# Reshaping a minibinder for a Cloacimonadota RNA-binding protein

The target, an RNA-binding protein from Candidatus Cloacimonadota, or possibly one domain of it: MRIDLLMNKLCLTKTRSIAKNACDKGLISVNGKAAKASLIVKANDIVEMKLYGYLHQFRLNEIPTGNVAKKDAANYYEMLKREPLE

The starting minibinder, 63 residues long: SRKLMVAIYDKVYALHMAGMPGKEVKKIAEELAKQLSPKARKVAKQMGDLIAEAEAAEEQSNQ

Co-folded model of the target and the binder:
């Protein structure tokens, strides 16, 4: 699954376009490398994202195979770090 | 202060998630950011720009 679609499906961004723009601005990294919006992510990938004023770092537990209810979205990842940006 | 910074970031996020258009979110983020340090103000501005640019791009692709 593309990272821009994943971020939207897991309710990490309100829209897929926000996820894509964040990738284009270099705000998203996967396994320590800046991610293009088209990057295919896998289980156990480490994602860092700078969104809404915070640095988030999380591990993907699994890749969703369909739609994800908002209440279930946090089950797909483990938040490792969340810090306000300065 | 750090508490003010976090309160502003969280307010901007909440407004956007509640359905406020990105152009309005950007304006509010920049106004509230006047109370912040130069570094935190830059973060708030980048957040507003990101949101507004993404929504403008969606409008263009729908025409």
């Amino acid at each position: 699954m593309r990272i821009d679609l994943l971020m939207n499906k897991l309710c990490l961004t309100k829209t897929r376009s926000i996820a894509k723009n964040a990738c284009d601005k270099g705000l998203i990294s996967v396994n320590g490398k800046a991610a293009k919006a088209s990057l295919i992510v896998k289980a156990n990938d480490i994602v860092e994202m700078k969104l809404y004023g915070y640095l988030h770092q999380f591990r993907l537990n699994e890749i969703p195979t369909g739609n994800v209810a908002k209440k279930d979205a946090a089950n797909y990842y483990e938040m490792l770090k969340r810090e306000p940006l300065e | 202060s750090r508490k003010l910074m976090v309160a502003i970031y969280d307010k901007v996020y909440a407004l956007h998630m509640a359905g406020m258009p990105g152009k309005e979110v950007k304006k509010i983020a920049e106004e509230l950011a006047k109370q912040l340090s130069p570094k935190a103000r830059k973060v708030a501005k980048q957040m507003g720009d990101l949101i507004a640019e993404a929504e403008a791009a969606e409008e263009q692709s729908n025409q």

The site includes a helical patch on the target (Ser17, Ile18, Asn21, Ala22, Lys25) with nearby loop residues Lys14, Thr15 and Leu27, an aromatic stretch from Tyr52 to Tyr54, and the tail, Pro84 to Glu86. Binder helices 1 and 3 both meet the tail and the aromatic stretch, and helix 3 also covers the helical patch.

All structures and binding outcomes here are computed, not measured. Each trial changes the parent, the best binder so far.

## Trial 1: alanine in place of Val6, leucine in place of Lys39, threonine in place of Glu58

Problem: Val6 touches target Pro84, Lys39 meets target Glu86, and Glu58 hydrogen-bonds to target Thr15 and Ser17. Can shorter side chains serve?

Solution: The variant underperforms badly in silico, with no reliable bound pose. Lost reach at both ends of the interface may be responsible.

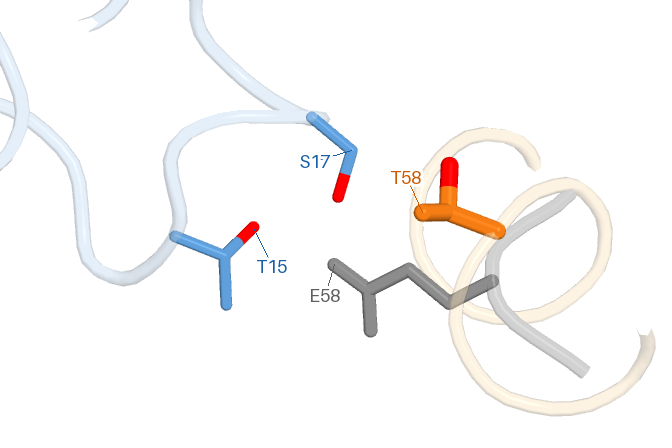
Threonine (orange) in place of Glu58 (gray), with target Thr15 and Ser17 (blue). Only one of the repeated predictions is pictured each time, with dashes for its possible hydrogen bonds; only those that persist from model to model count as bonds in the text.

## Trial 2: tyrosine in place of Lys39, phenylalanine in place of Met47, glycine in place of Ala54

Problem: These helix 3 residues rest on target Glu86, Tyr52 and the Ser17–Ile18 pair, respectively. What do two rings and a glycine bring?

Solution: In silico, this design falls far below the parent and cannot be placed confidently. The rings may crowd the interface, and glycine may loosen the helix.

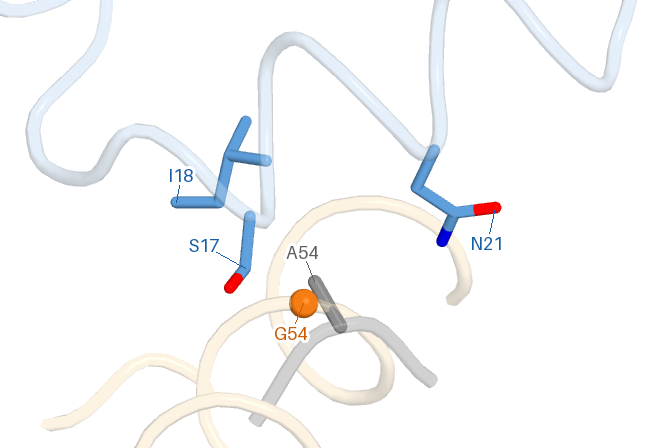
Glycine in place of Ala54, with target Ser17, Ile18 and Asn21.

## Trial 3: tryptophan in place of both Met5 and His16

Problem: On helix 1, Met5 touches target Pro84, while His16 contacts and hydrogen-bonds to target Lys14 and Tyr52. How do larger side chains fare?

Solution: They underperform heavily in silico, leaving the pose uncertain. Either tryptophan may be too bulky.

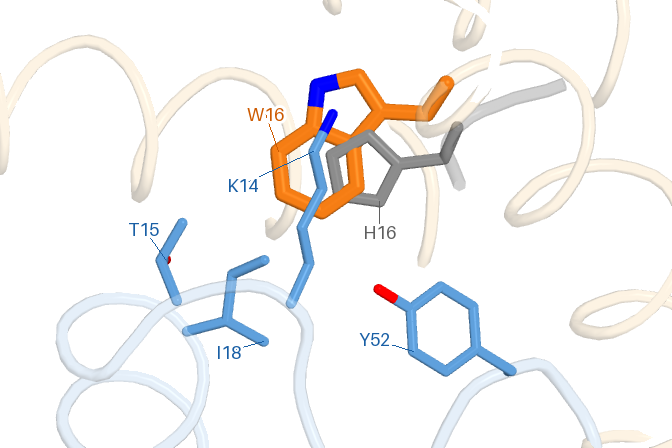
Tryptophan in place of His16, overlaid on the parent's pose, with target Lys14 and Tyr52.

## Trial 4: serine in place of both Lys39 and Ala54

Problem: Lys39 lies against target Glu86, and Ala54 against target Ser17 and Ile18. What happens with a small hydroxyl side chain at each?

Solution: The pair outperforms the parent in silico and is carried forward. Ser39 still touches target Glu86. Ser54 keeps alanine's contacts, adding a hydrogen bond to target Asn21 and a backbone one to Ser17. Binder Leu50 and Glu53 lose their bonds to target Asn21, as His16 does to target Tyr52. Serine plausibly suits a tight, polar spot at 54, though either change could supply the gain.

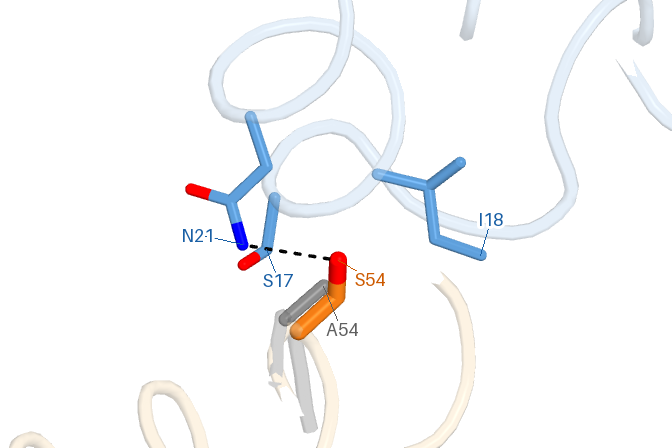
Serine in place of Ala54, with target Ser17, Ile18 and Asn21.

## Trial 5: phenylalanine in place of Tyr9, proline in place of both Ser39 and Val43

Problem: Tyr9 covers target Gly53, Tyr54 and Pro84 and hydrogen-bonds to the Leu85 backbone. Ser39 and Val43 touch the target's tail. What follows?

Solution: A large drop follows in silico, with no dependable pose. Phenylalanine lacks tyrosine's hydroxyl, and prolines, which cannot donate backbone hydrogen bonds, may distort helix 3.

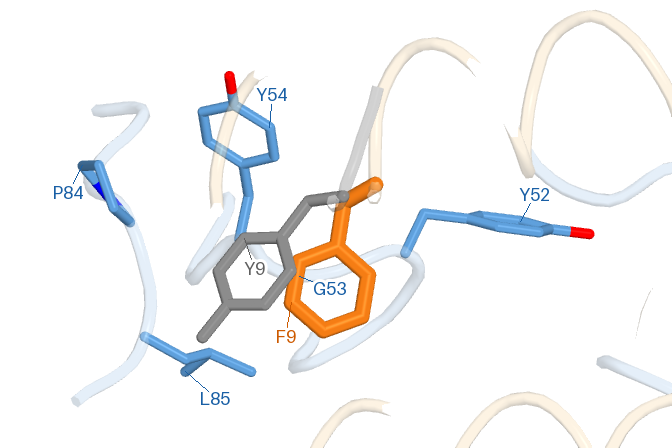
Phenylalanine in place of Tyr9, with target Gly53, Tyr54, Pro84 and Leu85.

## Trial 6: leucine in place of Tyr9, valine in place of Asp10, isoleucine in place of Tyr13

Problem: Tyr9 bridges the target's tail and aromatic stretch, Asp10 hydrogen-bonds to target Tyr54, and Tyr13 meets target Tyr52. Does an aliphatic face suit this surface?

Solution: It underperforms severely in silico, and no clear pose emerges. Removing two rings and three polar groups probably costs both shape matching and hydrogen bonds.

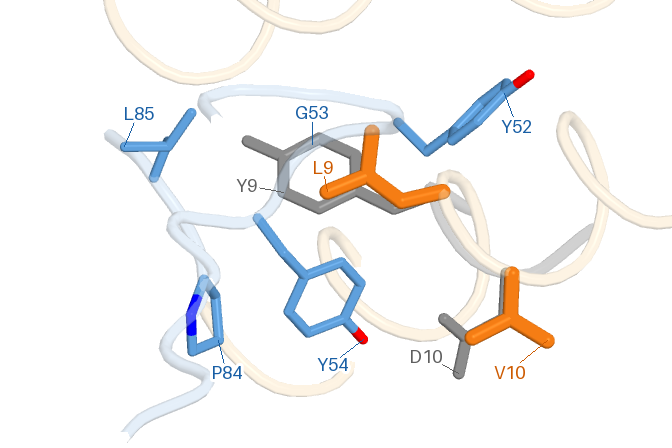
Leucine in place of Tyr9 and valine in place of Asp10, overlaid on the parent's pose, with target Tyr54 and Pro84.

## Trial 7: asparagine in place of His16, aspartate in place of Ser54

Problem: His16 engages target Lys14, and Ser54 sits among target Ser17, Ile18 and Asn21. Can other polar residues take over?

Solution: The variant underperforms by a wide margin in silico. Asn16 keeps the backbone bond to target Lys14 but loses the packing. Asp54 bonds to target Thr15 instead of Ser17 and Asn21, while binder Glu58 loses its bond to that threonine. The larger, charged aspartate may unsettle helix 3.

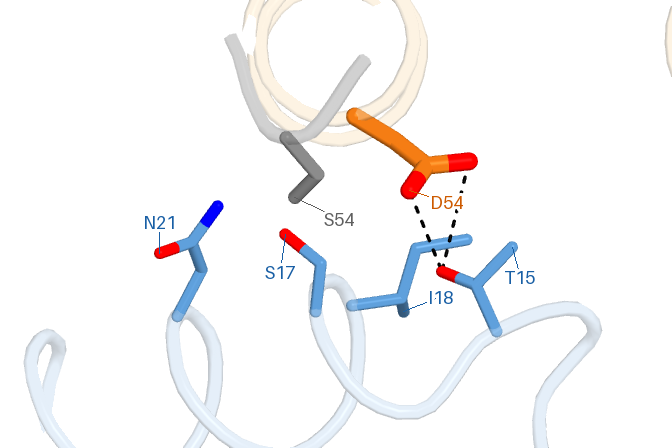
Aspartate in place of Ser54, with target Thr15, Ser17, Ile18 and Asn21.

## Trial 8: lysine in place of Met5, aspartate in place of Glu55

Problem: In this parent, Met5 touches target Pro84 and Glu86, and Glu55 has no steady partner. What does a positive charge do beside the acidic tail?

Solution: This design underperforms in silico. Lys5 only grazes the tail, Asp55 stays unengaged, and binder Tyr9, His16 and Ile51 each lose a contact. Charge alone apparently cannot replace methionine's packing.

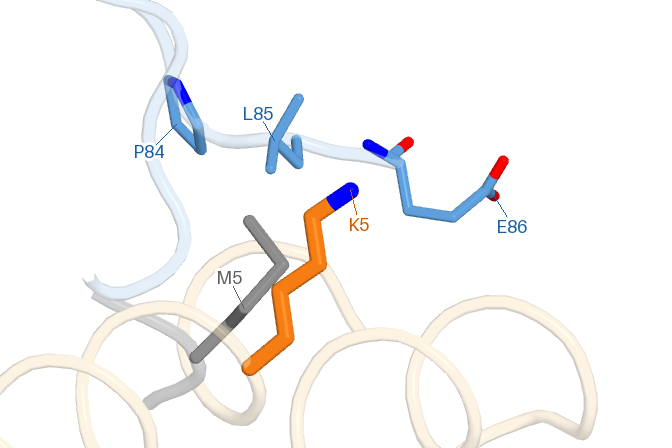
Lysine in place of Met5, with target Pro84, Leu85 and Glu86.

## Trial 9: phenylalanine in place of Met17, leucine in place of Glu58

Problem: Met17 leans on target Lys14, while Glu58 bonds to target Thr15 and touches Ser17. Does more hydrophobic surface matter here?

Solution: The result is about level in silico, so the parent stays. Phe17 spreads over target Thr13, Lys14 and Tyr52, and binder His16 regains its bond to that tyrosine. Leu58 merely brushes target Ser17, so gains and losses may cancel.

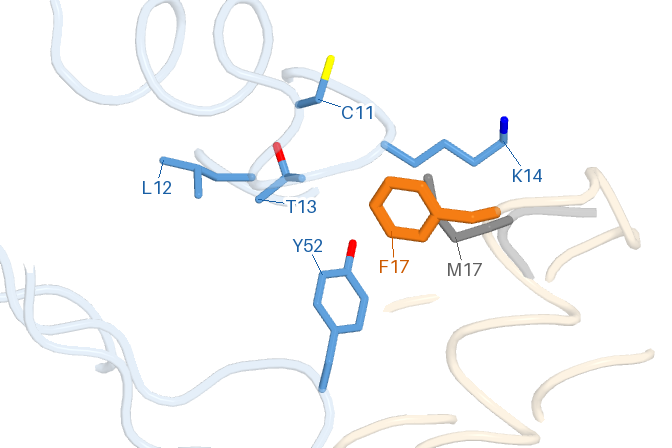
Phenylalanine in place of Met17, with target Thr13, Lys14 and Tyr52.

## Trial 10: arginine in place of Met5, glutamate in place of Val6, alanine in place of Ser61

Problem: Met5 touches target Pro84 and Glu86, Val6 touches the same proline, and Ser61 has no lasting contact. How do charges fare in these hydrophobic positions?

Solution: The variant outperforms in silico and becomes the parent. Arg5 keeps the packing, forms a salt bridge with target Glu86 and hydrogen-bonds to the Pro84 and Leu85 backbone. Glu6 lies against target Tyr54 and Pro84, and Ala61 remains unengaged. Arginine's broad guanidinium group may bridge the tail as lysine does not, although its contribution is not isolated.

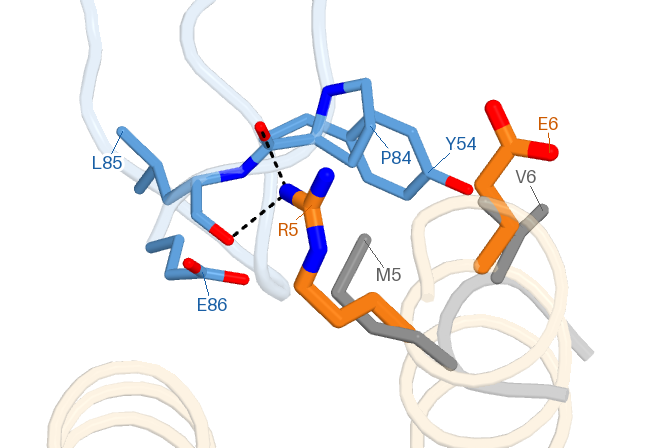
Arginine in place of Met5 and glutamate in place of Val6, with target Tyr54, Pro84, Leu85 and Glu86.

## Trial 11: leucine in place of Gln35, aspartate in place of Glu58, alanine in place of Gln60

Problem: Neither glutamine steadily contacts the target, whereas Glu58 reaches target Thr15 and Ser17. Will a shorter acid do?

Solution: The combination underperforms in silico. Asp58 bonds to target Ser17 rather than Thr15, and binder Ser54 loses its backbone bond to that serine. Reach may matter, but Leu35 and Ala60, still without partners, could act indirectly.

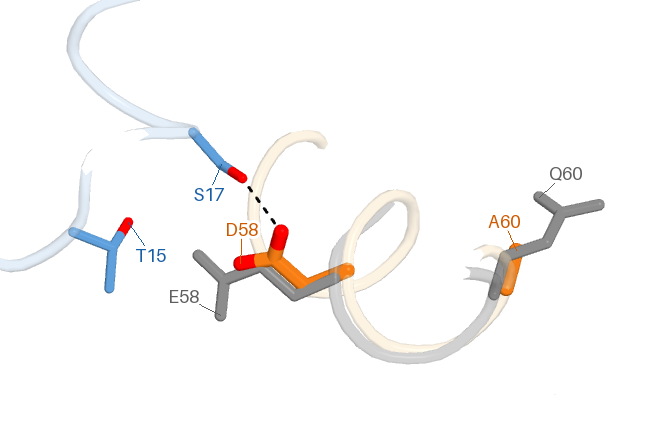
Aspartate in place of Glu58 and alanine in place of Gln60, with target Thr15 and Ser17.

## Trial 12: isoleucine in place of Ala40, leucine in place of Val43, valine in place of Ile51

Problem: Ala40 skims target Glu86, Val43 fits against target Gly53, Leu85 and Glu86, and Ile51 meets target Tyr52. What does resizing them do?

Solution: Performance drops steeply in silico, and the pose is unresolved. All three remain hydrophobic, so shape is the likelier cause, at the interface or within the binder.

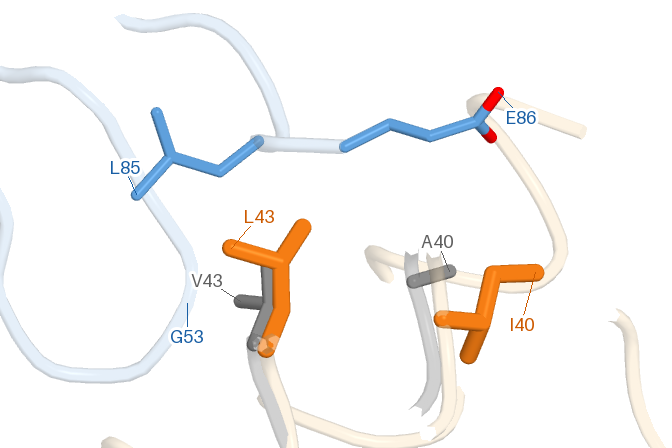
Leucine in place of Val43 and isoleucine in place of Ala40, overlaid on the parent's pose, with target Gly53, Leu85 and Glu86.

## Trial 13: tryptophan in place of Arg2, asparagine in place of Met47, tyrosine in place of Ile51

Problem: Arg2 touches target Pro84, and Met47 and Ile51 both press on target Tyr52. How do these rings take to new neighbours?

Solution: The design greatly underperforms in silico, without a trustworthy pose. Polar asparagine and bulky tyrosine may spoil the hydrophobic seat for target Tyr52.

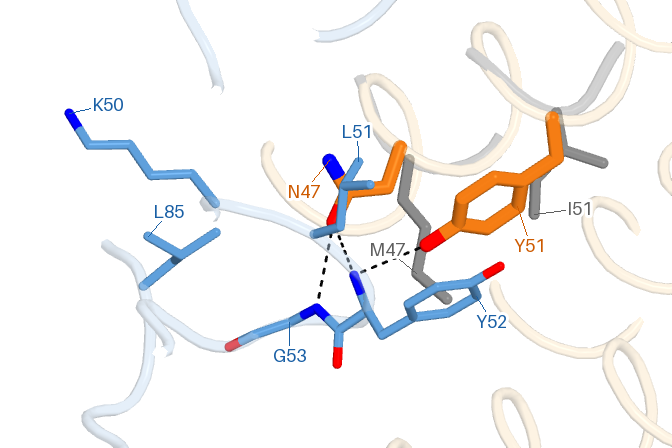
Asparagine in place of Met47 and tyrosine in place of Ile51, with target Leu51, Tyr52 and Gly53.

## Trial 14: isoleucine in place of both Val43 and Leu50, alanine in place of Ser54

Problem: Val43 meets target Gly53 and the tail, Leu50 spans target Ile18, Asn21, Ala22 and Lys25, and Ser54 bonds to target Ser17 and Asn21. Do close relatives behave alike?

Solution: They underperform sharply in silico. Ile43 keeps valine's contacts, but Ile50 loses target Ile18 and Ala22, and Ala54 loses both hydrogen bonds. A poorer fit to the helical patch seems likely, perhaps because isoleucine branches nearer the backbone and alanine lacks a hydroxyl.

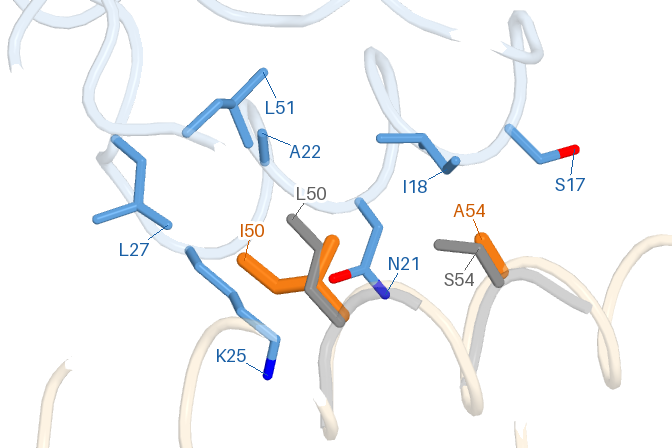
Isoleucine in place of Leu50 and alanine in place of Ser54, with target Ser17, Ile18, Asn21 and Ala22.

## Trial 15: aspartate in place of both Glu55 and Glu58

Problem: Glu55 has no regular partner, while Glu58 bonds to target Thr15 and touches Ser17. What does trimming a carbon from each do?

Solution: The variant roughly matches the parent in silico and is not kept. Asp55 stays free, and Asp58 bonds to both target Thr15 and Ser17, perhaps offsetting lost contacts with target Tyr52. Aspartate at 58 is thus unlikely to explain trial 11 alone.

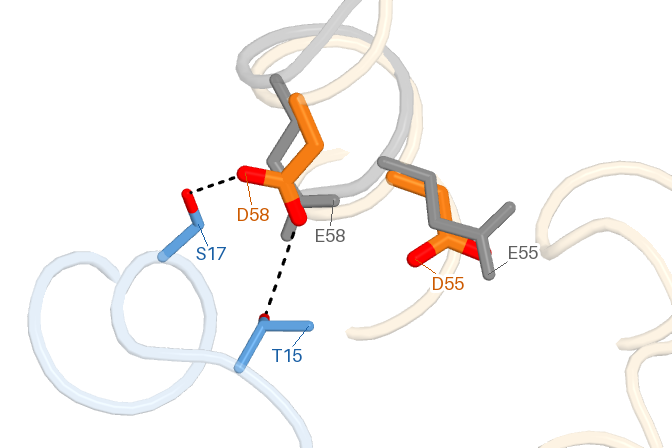
Aspartate in place of Glu55 and Glu58, with target Thr15 and Ser17.

## Trial 16: phenylalanine in place of both Arg5 and Tyr13, alanine in place of Glu53

Problem: Arg5 bonds to the target's tail, Tyr13 touches target Tyr52, and Glu53 pairs with target Lys25. Can nonpolar residues stand in?

Solution: In silico they fall far short, with no convincing pose. Giving up both salt bridges is a plausible cause.

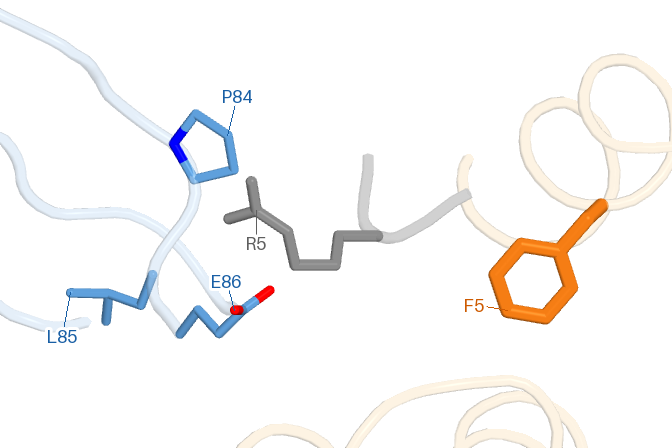
Phenylalanine in place of Arg5, overlaid on the parent's pose, with target Pro84, Leu85 and Glu86.

## Trial 17: lysine in place of Ser39, glycine in place of Ser54, glutamate in place of Ala57

Problem: Ser39 touches target Glu86, Ser54 bonds to target Ser17 and Asn21, and Ala57 hardly reaches target Ser17. Can the polar group move one helical turn along?

Solution: This variant underperforms markedly in silico. Glu57 does bond to target Asn21, but Gly54 scarcely meets the helical patch, Lys39 only grazes target Glu86, and Arg5 loses target Pro84. The new bond apparently cannot repay the lost fit.

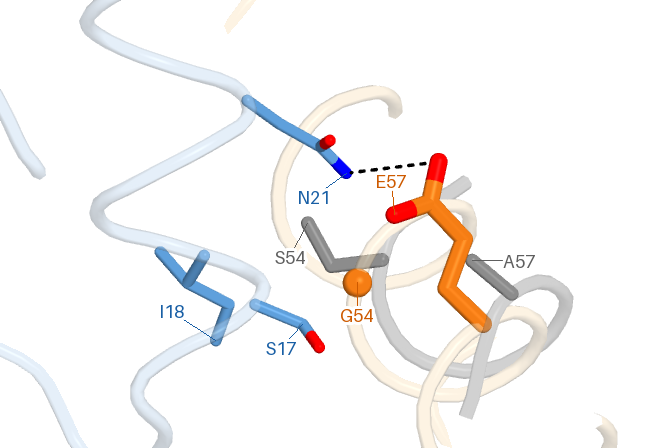
Glycine in place of Ser54 and glutamate in place of Ala57, with target Ser17, Ile18 and Asn21.

## What the target asks of a binder

The overall best design comes from trial 10: SRKLREAIYDKVYALHMAGMPGKEVKKIAEELAKQLSPSARKVAKQMGDLIAESEAAEEQANQ

It carries Arg5, Glu6, Ser39, Ser54 and Ala61, far outperforms the start in silico, and has a confidently predicted interface.

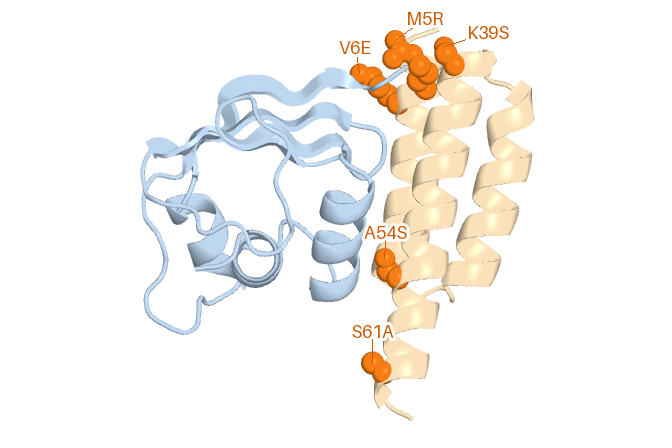
The final complex, with the target pale blue, the binder pale orange and side chains that differ from the start as orange spheres.

At the target's tail, the predictions favor binder Arg5, which combines packing, backbone hydrogen bonds and a salt bridge, alongside Glu6 and compact Ser39 and Val43. Around the aromatic stretch, they favor keeping binder Tyr9, Asp10, Tyr13 and His16, with hydrophobic Met47 and Ile51. At the helical patch, they favor leucine at binder position 50, a small hydroxyl side chain at 54 and an acid at 53. Positions 17 and 58 appear more forgiving.

The predictions discourage aromatics or lysine at 5, an aliphatic face on helix 1, prolines or glycine in helix 3, and reshaping that helix's hydrophobic contacts. Because every trial combines changes, each single-position preference remains an inference.